A nanobody against the competence protein ComK

The surface that this nanobody covered on ComK, a competence protein from Bacillaceae, was built largely from beta strands. It offered exposed backbone and hydrophobic side chains, bordered by charged residues. All the structures and binding effects described here came from computation rather than measurement.

Target sequence: MLLKNYFINENTILLTGIHGHHGQLQTLVIETGKTFRVNNTAEQILNNSLKKMGTTLRGALDHAKANLGNMNMCPIKMNSQVGLYLFPSKSPKRPDCVWFSLIHVKGAKGLGKNKTKVLLSHGHSIIVDCTIASFKTKLHRAFKLRKMIAENEHCPITFYLEPKSDKIIRESEQKDLNMLNDDQKDISSGQNEN

Starting nanobody: QVQLVESGGGSVQAGGSLRLSCAASGSTSSVFSYGWFRQAPGKEREGVAALWPEVSITYYADSVKGRFTVSLDNAKNTVYLQMNSLKPEDTALYYCAAVDAVPVRPLRPDFYAYWGQGTQVTVSA

Computed backbone of the complex, before any changes:
Amino acid sequence: MLLKNYFINENTILLTGIHGHHGQLQTLVIETGKTFRVNNTAEQILNNSLKKMGTTLRGALDHAKANLGNMNMCPIKMNSQVGLYLFPSKSPKRPDCVWFSLIHVKGAKGLGKNKTKVLLSHGHSIIVDCTIASFKTKLHRAFKLRKMIAENEHCPITFYLEPKSDKIIRESEQKDLNMLNDDQKDISSGQNEN
Amino acid sequence: QVQLVESGGGSVQAGGSLRLSCAASGSTSSVFSYGWFRQAPGKEREGVAALWPEVSITYYADSVKGRFTVSLDNAKNTVYLQMNSLKPEDTALYYCAAVDAVPVRPLRPDFYAYWGQGTQVTVSA
């Protein structure tokens, strides 16, 4: 199933670049109930979705940097009202970059030096070519952004737990980071609110 | 658990064709990607072709693009590799593989969890 347009929503689990039959760049989208192709790049999908929320991809990146400091591969807020935050697995300029929806990441397991299996909502999973440490760093940045934005908007994270969905993120980001600690220690999680 | 059994290997003259089959059984509904891999003597196993059935995406190594075609018969749970215009360089042990997660590197063997025993393809000059 090939779509011409797609807008990121609460059912969106991930986006990653793929090449179509004639070599054109498309995006694989995994939702909770469906998997399909979109005839846009992941960055175009992100930007178009952000425009519907009153900003742009550049605006979302600038906003993230204002909260987290200057860095590459920033997470972004898509829609804080439903807890919709995305973070990249690697440089967004790479076609094999995977954009994850934070609320759908359920765990991760290192598979070797440069591979990580990411466990996602509704039994989905993906194997990415980054280290577990690198993935955990990017995941932590996304949790930190969500926490800072929730504090700034006076919108407690628990408020997002009411909308009718089992994808509701639990209150503690530290708990979610601990769910990823089965093969690492506090090294990557040592920055908490201490 | 997924079990994979290859068949259809053999000897053929250069320029000839072969079709490999891979019968999949077990938890096949959970498979996201099937792949064909090959290993020539003294070389590392390399990706040849891959198929993501749910989204009808295929991948091919540059060395076989235009000559090989991967397909799936859902009714038989059988993956095929049609190999045309065969060259002596295609001589190898060919493996079928599967994985129940999206492999961001679909032609890398280390992204696959389930493997068949292999079937030999020999192409004479």
């Amino acid at each position: 199933m090939l779509l011409k347009n797609y807008f990121i929503n609460e059912n969106t689990i991930l986006l990653t670049g793929i090449h179509g039959h004639h070599g054109q760049l498309q995006t694989l989208v995994i939702e909770t109930g469906k998997t399909f192709r979109v005839n846009n790049t992941a960055e175009q999908i992100l930007n178009n979705s952000l425009k519907k929320m009153g900003t742009t991809l550049r605006g979302a990146l600038d906003h993230a940097k204002a909260n987290l400091g200057n860095m590459n591969m920033c997470p972004i807020k898509m829609n804080s009202q439903v807890g919709l935050y995305l973070f990249p697995s690697k440089s967004p300029k790479r076609p094999d970059c995977v954009w994850f929806s934070l609320i759908h990441v359920k765990g991760a397991k290192g598979l070797g030096k440069n591979k990580t299996k990411v466990l996602l909502s509704h039994g989905h999973s993906i194997i990415v070519d980054c280290t577990i440490a690198s993935f955990k760093t990017k995941l932590h940045r996304a949790f930190k952004l969500r926490k800072m934005i929730a504090e700034n908007e006076h919108c407690p994270i628990t408020f997002y737990l009411e909308p009718k969905s089992d994808k509701i993120i639990r209150e503690s980001e530290q708990k979610d980071l601990n769910m990823l600690n089965d093969d690492q220690k506090d090294i990557s999680s040592g920055q908490n609110e201490n | 658990q997924v079990q994979l059994v290859e068949s259809g290997g053999g000897s053929v003259q250069a320029g000839g064709s072969l079709r490999l089959s891979c019968a999949a059984s077990g938890s096949t509904s959970s498979v996201f990607s099937y792949g064909w891999f090959r290993q020539a003597p003294g070389k590392e196993r390399e990706g040849v072709a891959a198929l993501w059935p749910e989204v009808s995406i295929t991948y091919y190594a540059d060395s076989v693009k235009g000559r090989f075609t991967v397909s799936l018969d859902n009714a038989k749970n059988t993956v095929y590799l049609q190999m045309n215009s065969l060259k002596p360089e295609d001589t190898a042990l060919y493996y079928c593989a599967a994985v129940d997660a999206v492999p961001v590197r679909p032609l890398r063997p280390d992204f696959y969890a389930y493997w068949g025993q292999g079937t030999q393809v020999t192409v004479s000059a």

Positions are numbered sequentially along each chain, not by an antibody scheme. The binder's CDR2 loop lay against target I18, L28 and T35 through R37. Its CDR3 loop paired backbone to backbone with target S125 and I127 and reached the charged target residues D96, K115, K117 and D129. Each mutant was compared with the baseline, meaning the best design up to that point.

The first mutant changed F to E at position 111, in CDR3, and was predicted to bind far worse. The binder's F111 had rested against target K115, I127 and D129, whereas the mutant could not be placed reliably on the target. Glutamate might seem a good partner for the lysine, but it probably gave up hydrophobic cover over I127 while bringing a negative charge close to D129.

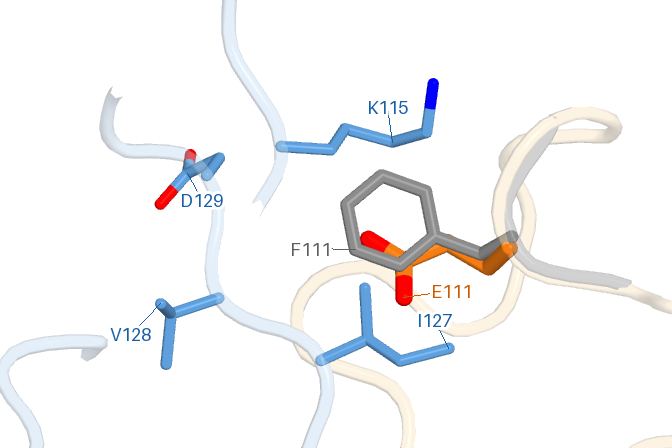
F to E at position 111, laid onto the earlier pose near target K115, I127, V128 and D129, with the old side chain gray, the new one orange and target residues blue. Dashes in these pictures mark polar contacts in a single prediction; the text counts only contacts that most of the models share.

Changing T to V at position 28, in CDR1, gave a mutant that outperformed the baseline in silico. Neither residue kept up any contact with ComK, so the interface did not explain the gain. Valine has a methyl group where threonine has a hydroxyl, which may have influenced the loop itself. The baseline now carried V28.

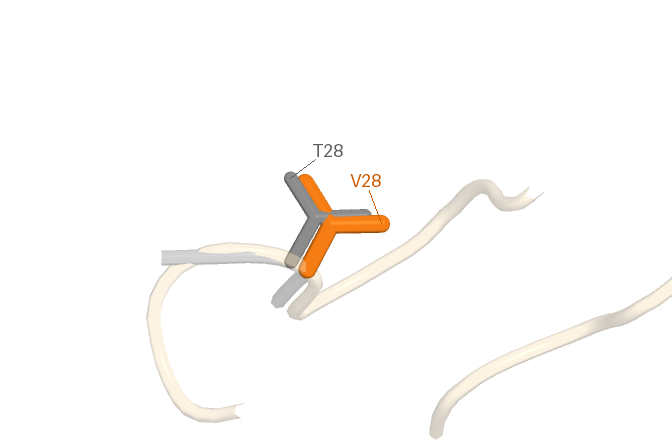
T to V at position 28, with no target residue close enough to draw.

With T to L at position 58, in CDR2, the nanobody was predicted to bind worse. The threonine had only grazed target H21, and the leucine found no lasting partner. So faint a contact hardly explained the drop; losing a beta-branched residue may have unsettled the local backbone. T58 stayed.

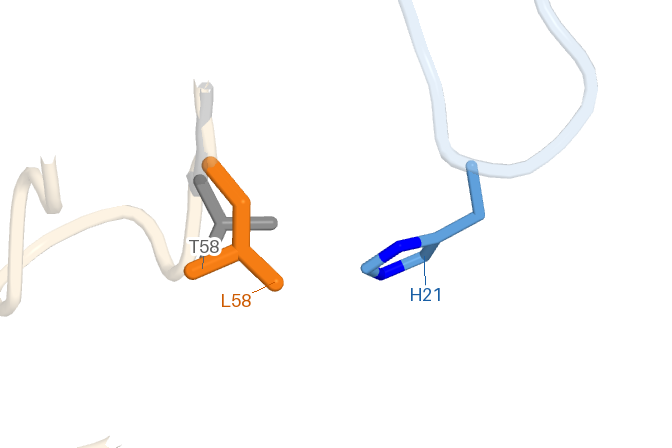
T to L at position 58, beside target H21.

The next mutant combined W to L at position 52, I to D at position 57 and V to Y at position 104. It underperformed by a wide margin in silico. In the baseline, binder W52 had covered target I18 and L28, I57 had lain against I18 and R37, and V104 had nestled along I126 through D129, its backbone bonded to I127. No trustworthy pose emerged for the mutant. A smaller side chain, a new charge beside a hydrophobic patch and a bulky ring could each have hurt, and their effects could not be separated.

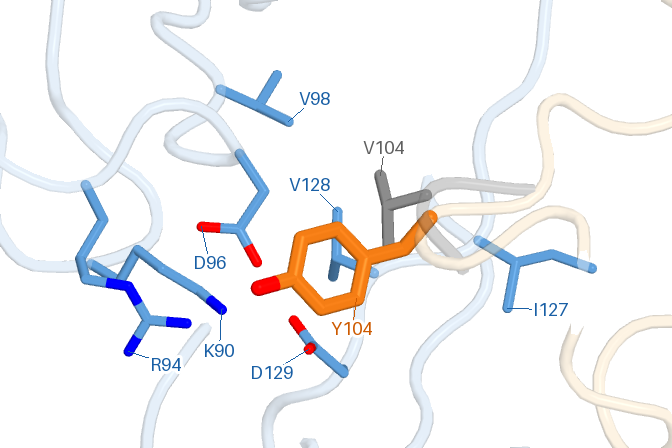
V to Y at position 104, laid onto the earlier pose near target D96, V98, I127, V128 and D129.

A mutation from S to V at position 56, in CDR2, was predicted to bind worse. The serine had brushed target H21. The mutant docked differently, with the valine lightly touching N192 and E193 at the target's C-terminal end. Those contacts belonged to another pose and said little about the original site. The baseline kept its serine.

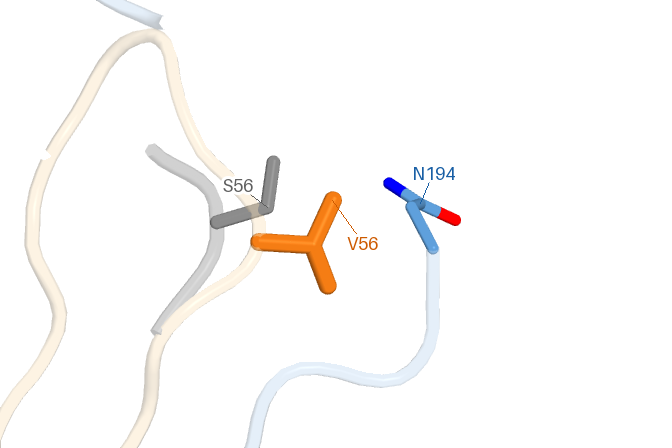
S to V at position 56, with the old binder laid onto the new pose and target N194 drawn.

Another mutant carried I to L at position 57, R to Y at position 105 and F to V at position 111, and it was predicted to bind much worse. Its placement was too uncertain for new contacts to be read. The mutations reshaped the side chain lying on target I18 and R37, removed the charge paired with D96 and D129, and took the ring away from K115 and I127. Any of these might have contributed.

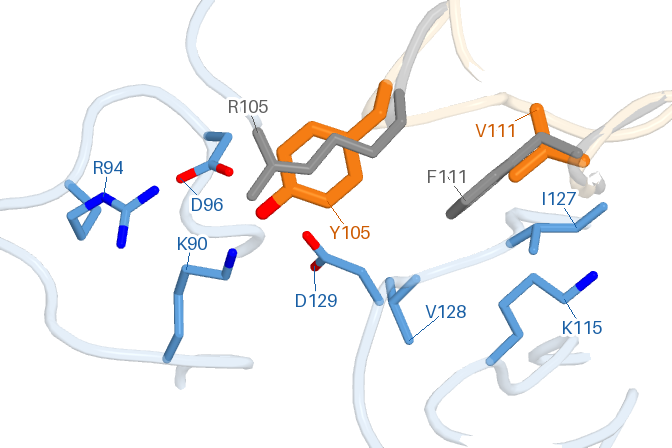
R to Y at position 105 and F to V at position 111, laid onto the earlier pose near target D96, K115, I127 and D129.

Made alone, R to Y at position 105 underperformed heavily in silico. The binder's CDR3 arginine had formed salt bridges with target D96 and D129, despite lying near the like charges of K90 and R94. Tyrosine still lay against both aspartates and hydrogen-bonded to D96. Elsewhere, binder R108 picked up a salt bridge to D129, and V104 lost touch with that residue. Neutral contacts and a substitute salt bridge apparently could not replace a positive charge between the aspartates, so R105 remained.

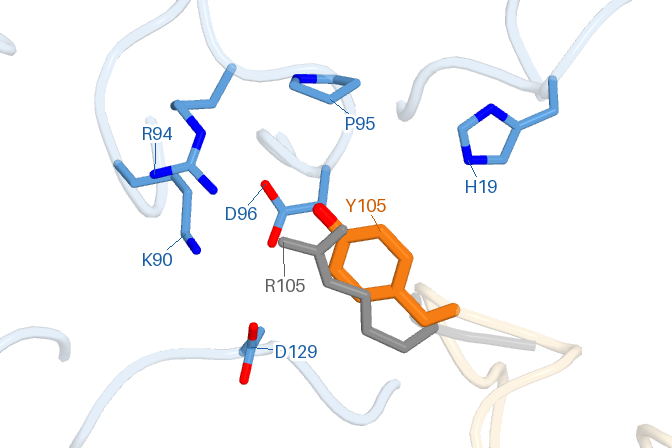
R to Y at position 105, among target K90, R94, D96 and D129.

Replacing F with L at position 111 left the nanobody predicted to bind far worse. Where phenylalanine had lain against target K115, I127 and D129, the leucine mutant had no dependable pose. Since leucine is also hydrophobic, this suggested that the site needed the size or flat face of a ring.

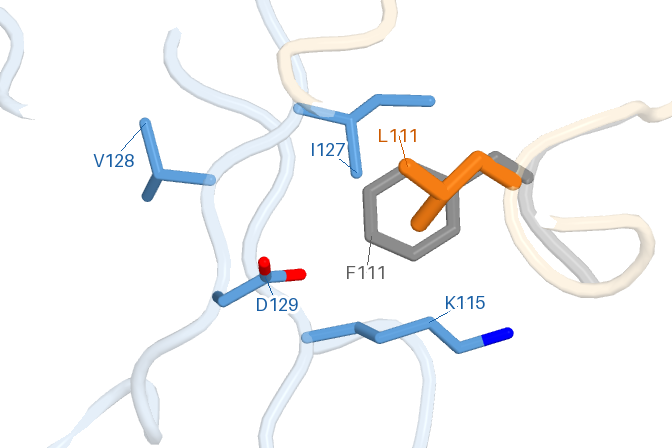
F to L at position 111, near target K115, I127, V128 and D129.

The mutant with D to G at position 100, in CDR3, was predicted to bind better. The aspartate had made a salt bridge with target K117, while glycine merely skimmed S125, so contacts alone did not account for the gain. Exposed salt bridges often contribute little, because both partners must shed water, and glycine's flexibility may have helped the following residues settle along the target strand. G100 joined V28 in the baseline.

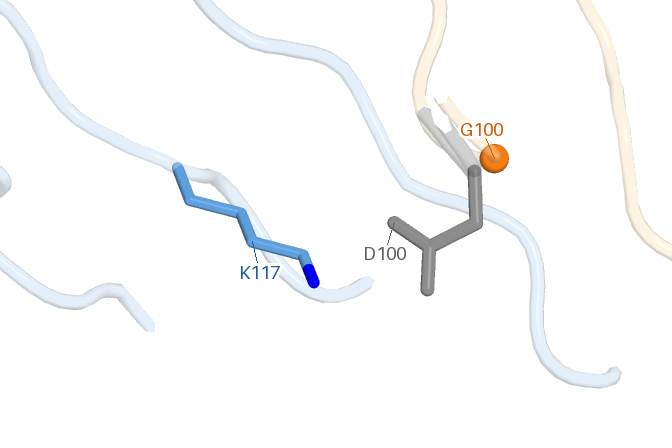
D to G at position 100, beside target K117.

On this new baseline, F to L at position 111 was tried again and underperformed severely in silico. The ring's contacts with target K115, I127 and D129 again gave way to an uncertain placement. Glycine at binder position 100 had evidently not made the ring dispensable.

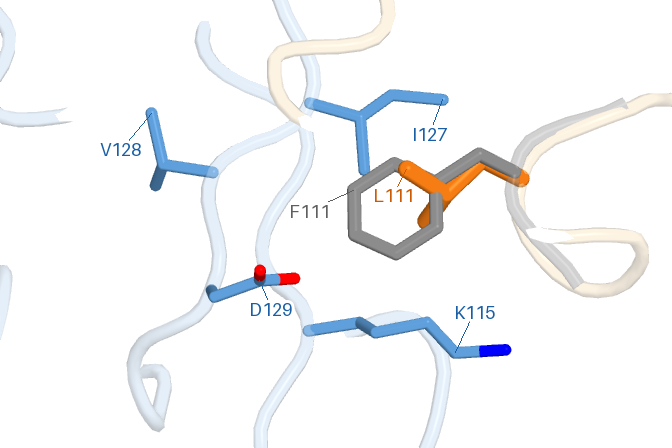
F to L at position 111, with target K115, I127, V128 and D129 drawn.

Next came S to A at position 56, I to S at position 57 and V to T at position 104, which together were predicted to bind far worse. Binder S56 had scarcely met target H21, but I57 had leaned on I18 and R37, and V104 on I126 through V128. No convincing complex was found. Putting hydroxyls at two hydrophobic contacts was a plausible cause, although no mutation was isolated.

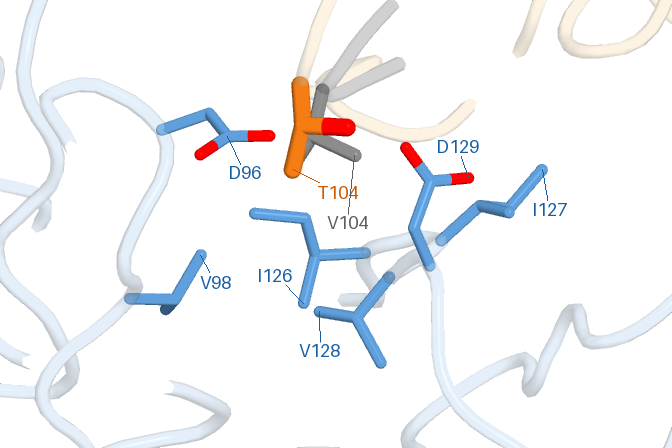
V to T at position 104, near target D96, V98 and I126 through D129.

A mutant with V to I at position 55, I to T at position 57 and V to E at position 102 greatly underperformed in silico. Binder V55 had fitted against target L28, T35, F36 and R37, with a backbone hydrogen bond to R37, and I57 had touched I18 and R37. V102 had sat on I126 while its backbone paired with S125 and I127. The mutant's pose remained unresolved. Burying glutamate beside I126 could have been costly, but crowding at 55 or reduced packing at 57 could also have mattered.

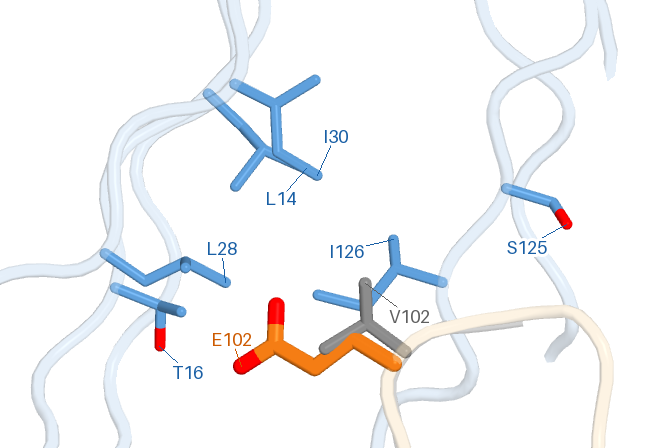
V to E at position 102, laid onto the earlier pose near target L14, L28, I30, S125 and I126.

Combining V to L at position 102, R to H at position 105 and F to I at position 111 gave a nanobody predicted to bind much worse. These CDR3 positions had held target S125 through I127, the D96 and D129 pair, and K115, but the mutant could not be positioned with any certainty. Histidine is short and mostly neutral, and isoleucine lacks a ring, so both echoed earlier losses. The effect of leucine at 102 remained unknown.

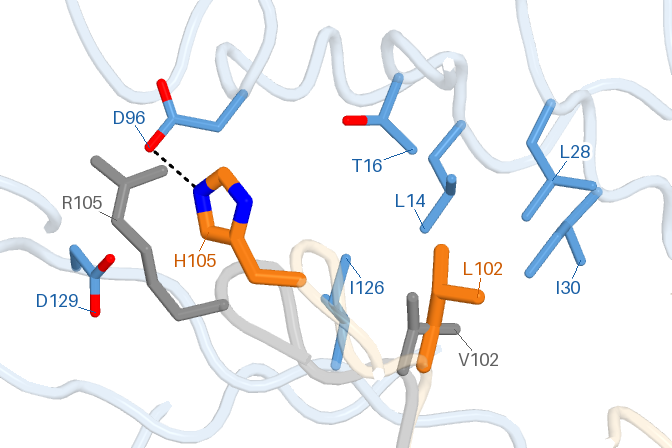
V to L at position 102 and R to H at position 105, near target L28, I30, D96, I126 and D129.

Changing Y to R at position 59, in CDR2, made the mutant underperform sharply in silico. The tyrosine had touched target I18 only lightly, and arginine held no contact. However, binder V55 also lost its backbone hydrogen bond to target R37, suggesting that Y59 had helped support the loop. It was retained.

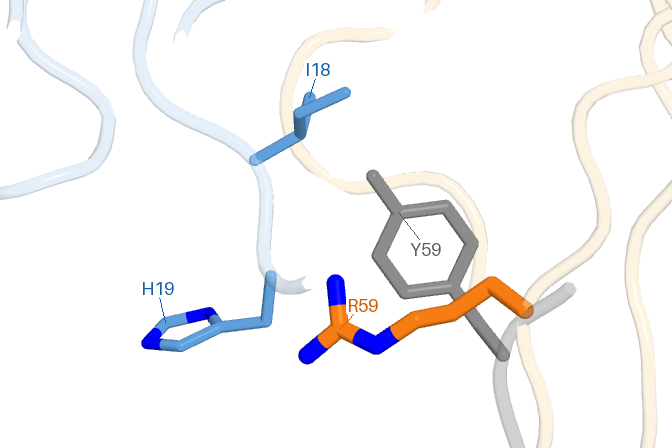
Y to R at position 59, near target I18 and H19.

With A to E at position 113, in CDR3, the nanobody was predicted to bind about as well as before. Neither side chain engaged the target consistently, which fitted a tolerant position at the rim. The baseline did not change.

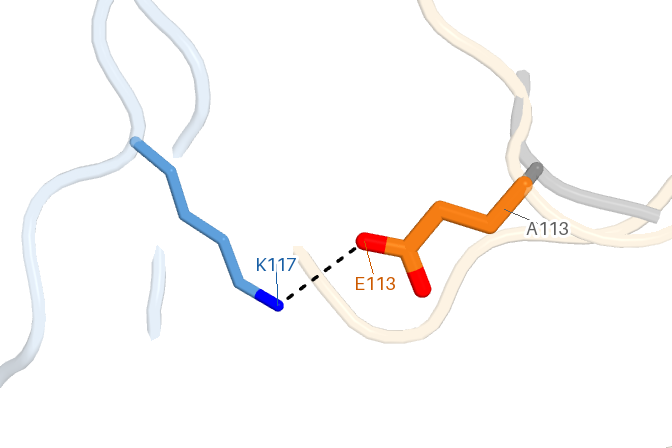
A to E at position 113, near target K117.

A further mutant combined E to A at position 54, F to Y at position 111 and A to E at position 113, and it outperformed the baseline in silico. In CDR2, binder E54 had rested on target T35, which alanine only brushed. Y111 preserved the ring's packing on target K115 and I127 and added a hydrogen bond to D129, while E113 just reached K117. The tyrosine offered an appealing explanation, and E113 alone had made little difference, but no single mutation could be credited. All three were kept.

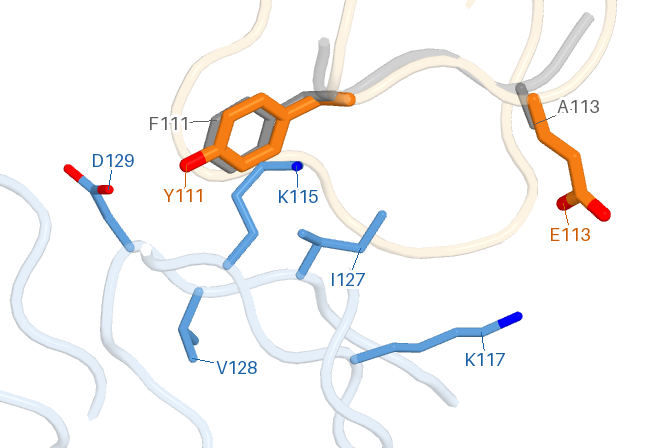
F to Y at position 111 and A to E at position 113, near target K115, K117, I127 and D129.

That mutant was the best design overall. It differed from the start by V28, A54, G100, Y111 and E113, had a confidently modelled interface, and was predicted to bind far better than the starting nanobody.

Final nanobody: QVQLVESGGGSVQAGGSLRLSCAASGSVSSVFSYGWFRQAPGKEREGVAALWPAVSITYYADSVKGRFTVSLDNAKNTVYLQMNSLKPEDTALYYCAAVGAVPVRPLRPDYYEYWGQGTQVTVSA

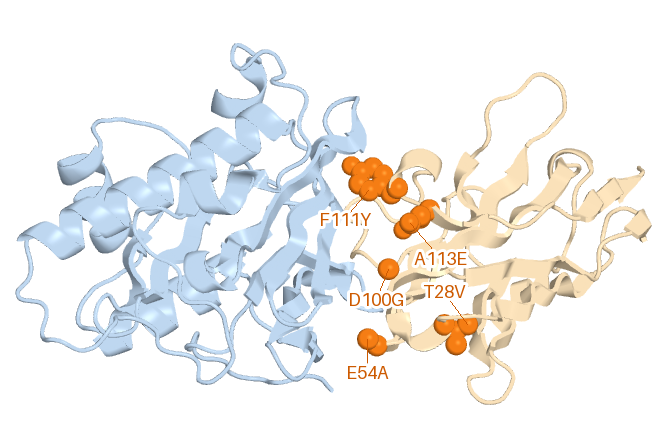
The whole final complex, with the target pale blue, the binder pale orange and side chains that differ from the start as orange spheres.

For this surface of ComK, the predictions favored a CDR3 paired with the target strand at S125 through V128, with compact hydrophobic residues at binder positions 101, 102 and 104. They favored arginine at 105, facing target D96 and D129, and an aromatic ring at 111, over K115 and I127, with tyrosine also able to bond to D129. Binder D110 kept its salt bridge to K115, though it was never varied, while glycine at 100 was preferred to an aspartate paired with K117. In CDR2, hydrophobic W52, V55 and I57 covered target I18, L28 and T35 through R37, apparently supported by Y59.

The predictions disfavored losing the ring at binder position 111 or the charge at 105, as well as valine at 56, leucine at 58 and arginine at 59. They also argued against polar or charged side chains at 57, 102 and 104, although that evidence came only from combined mutations.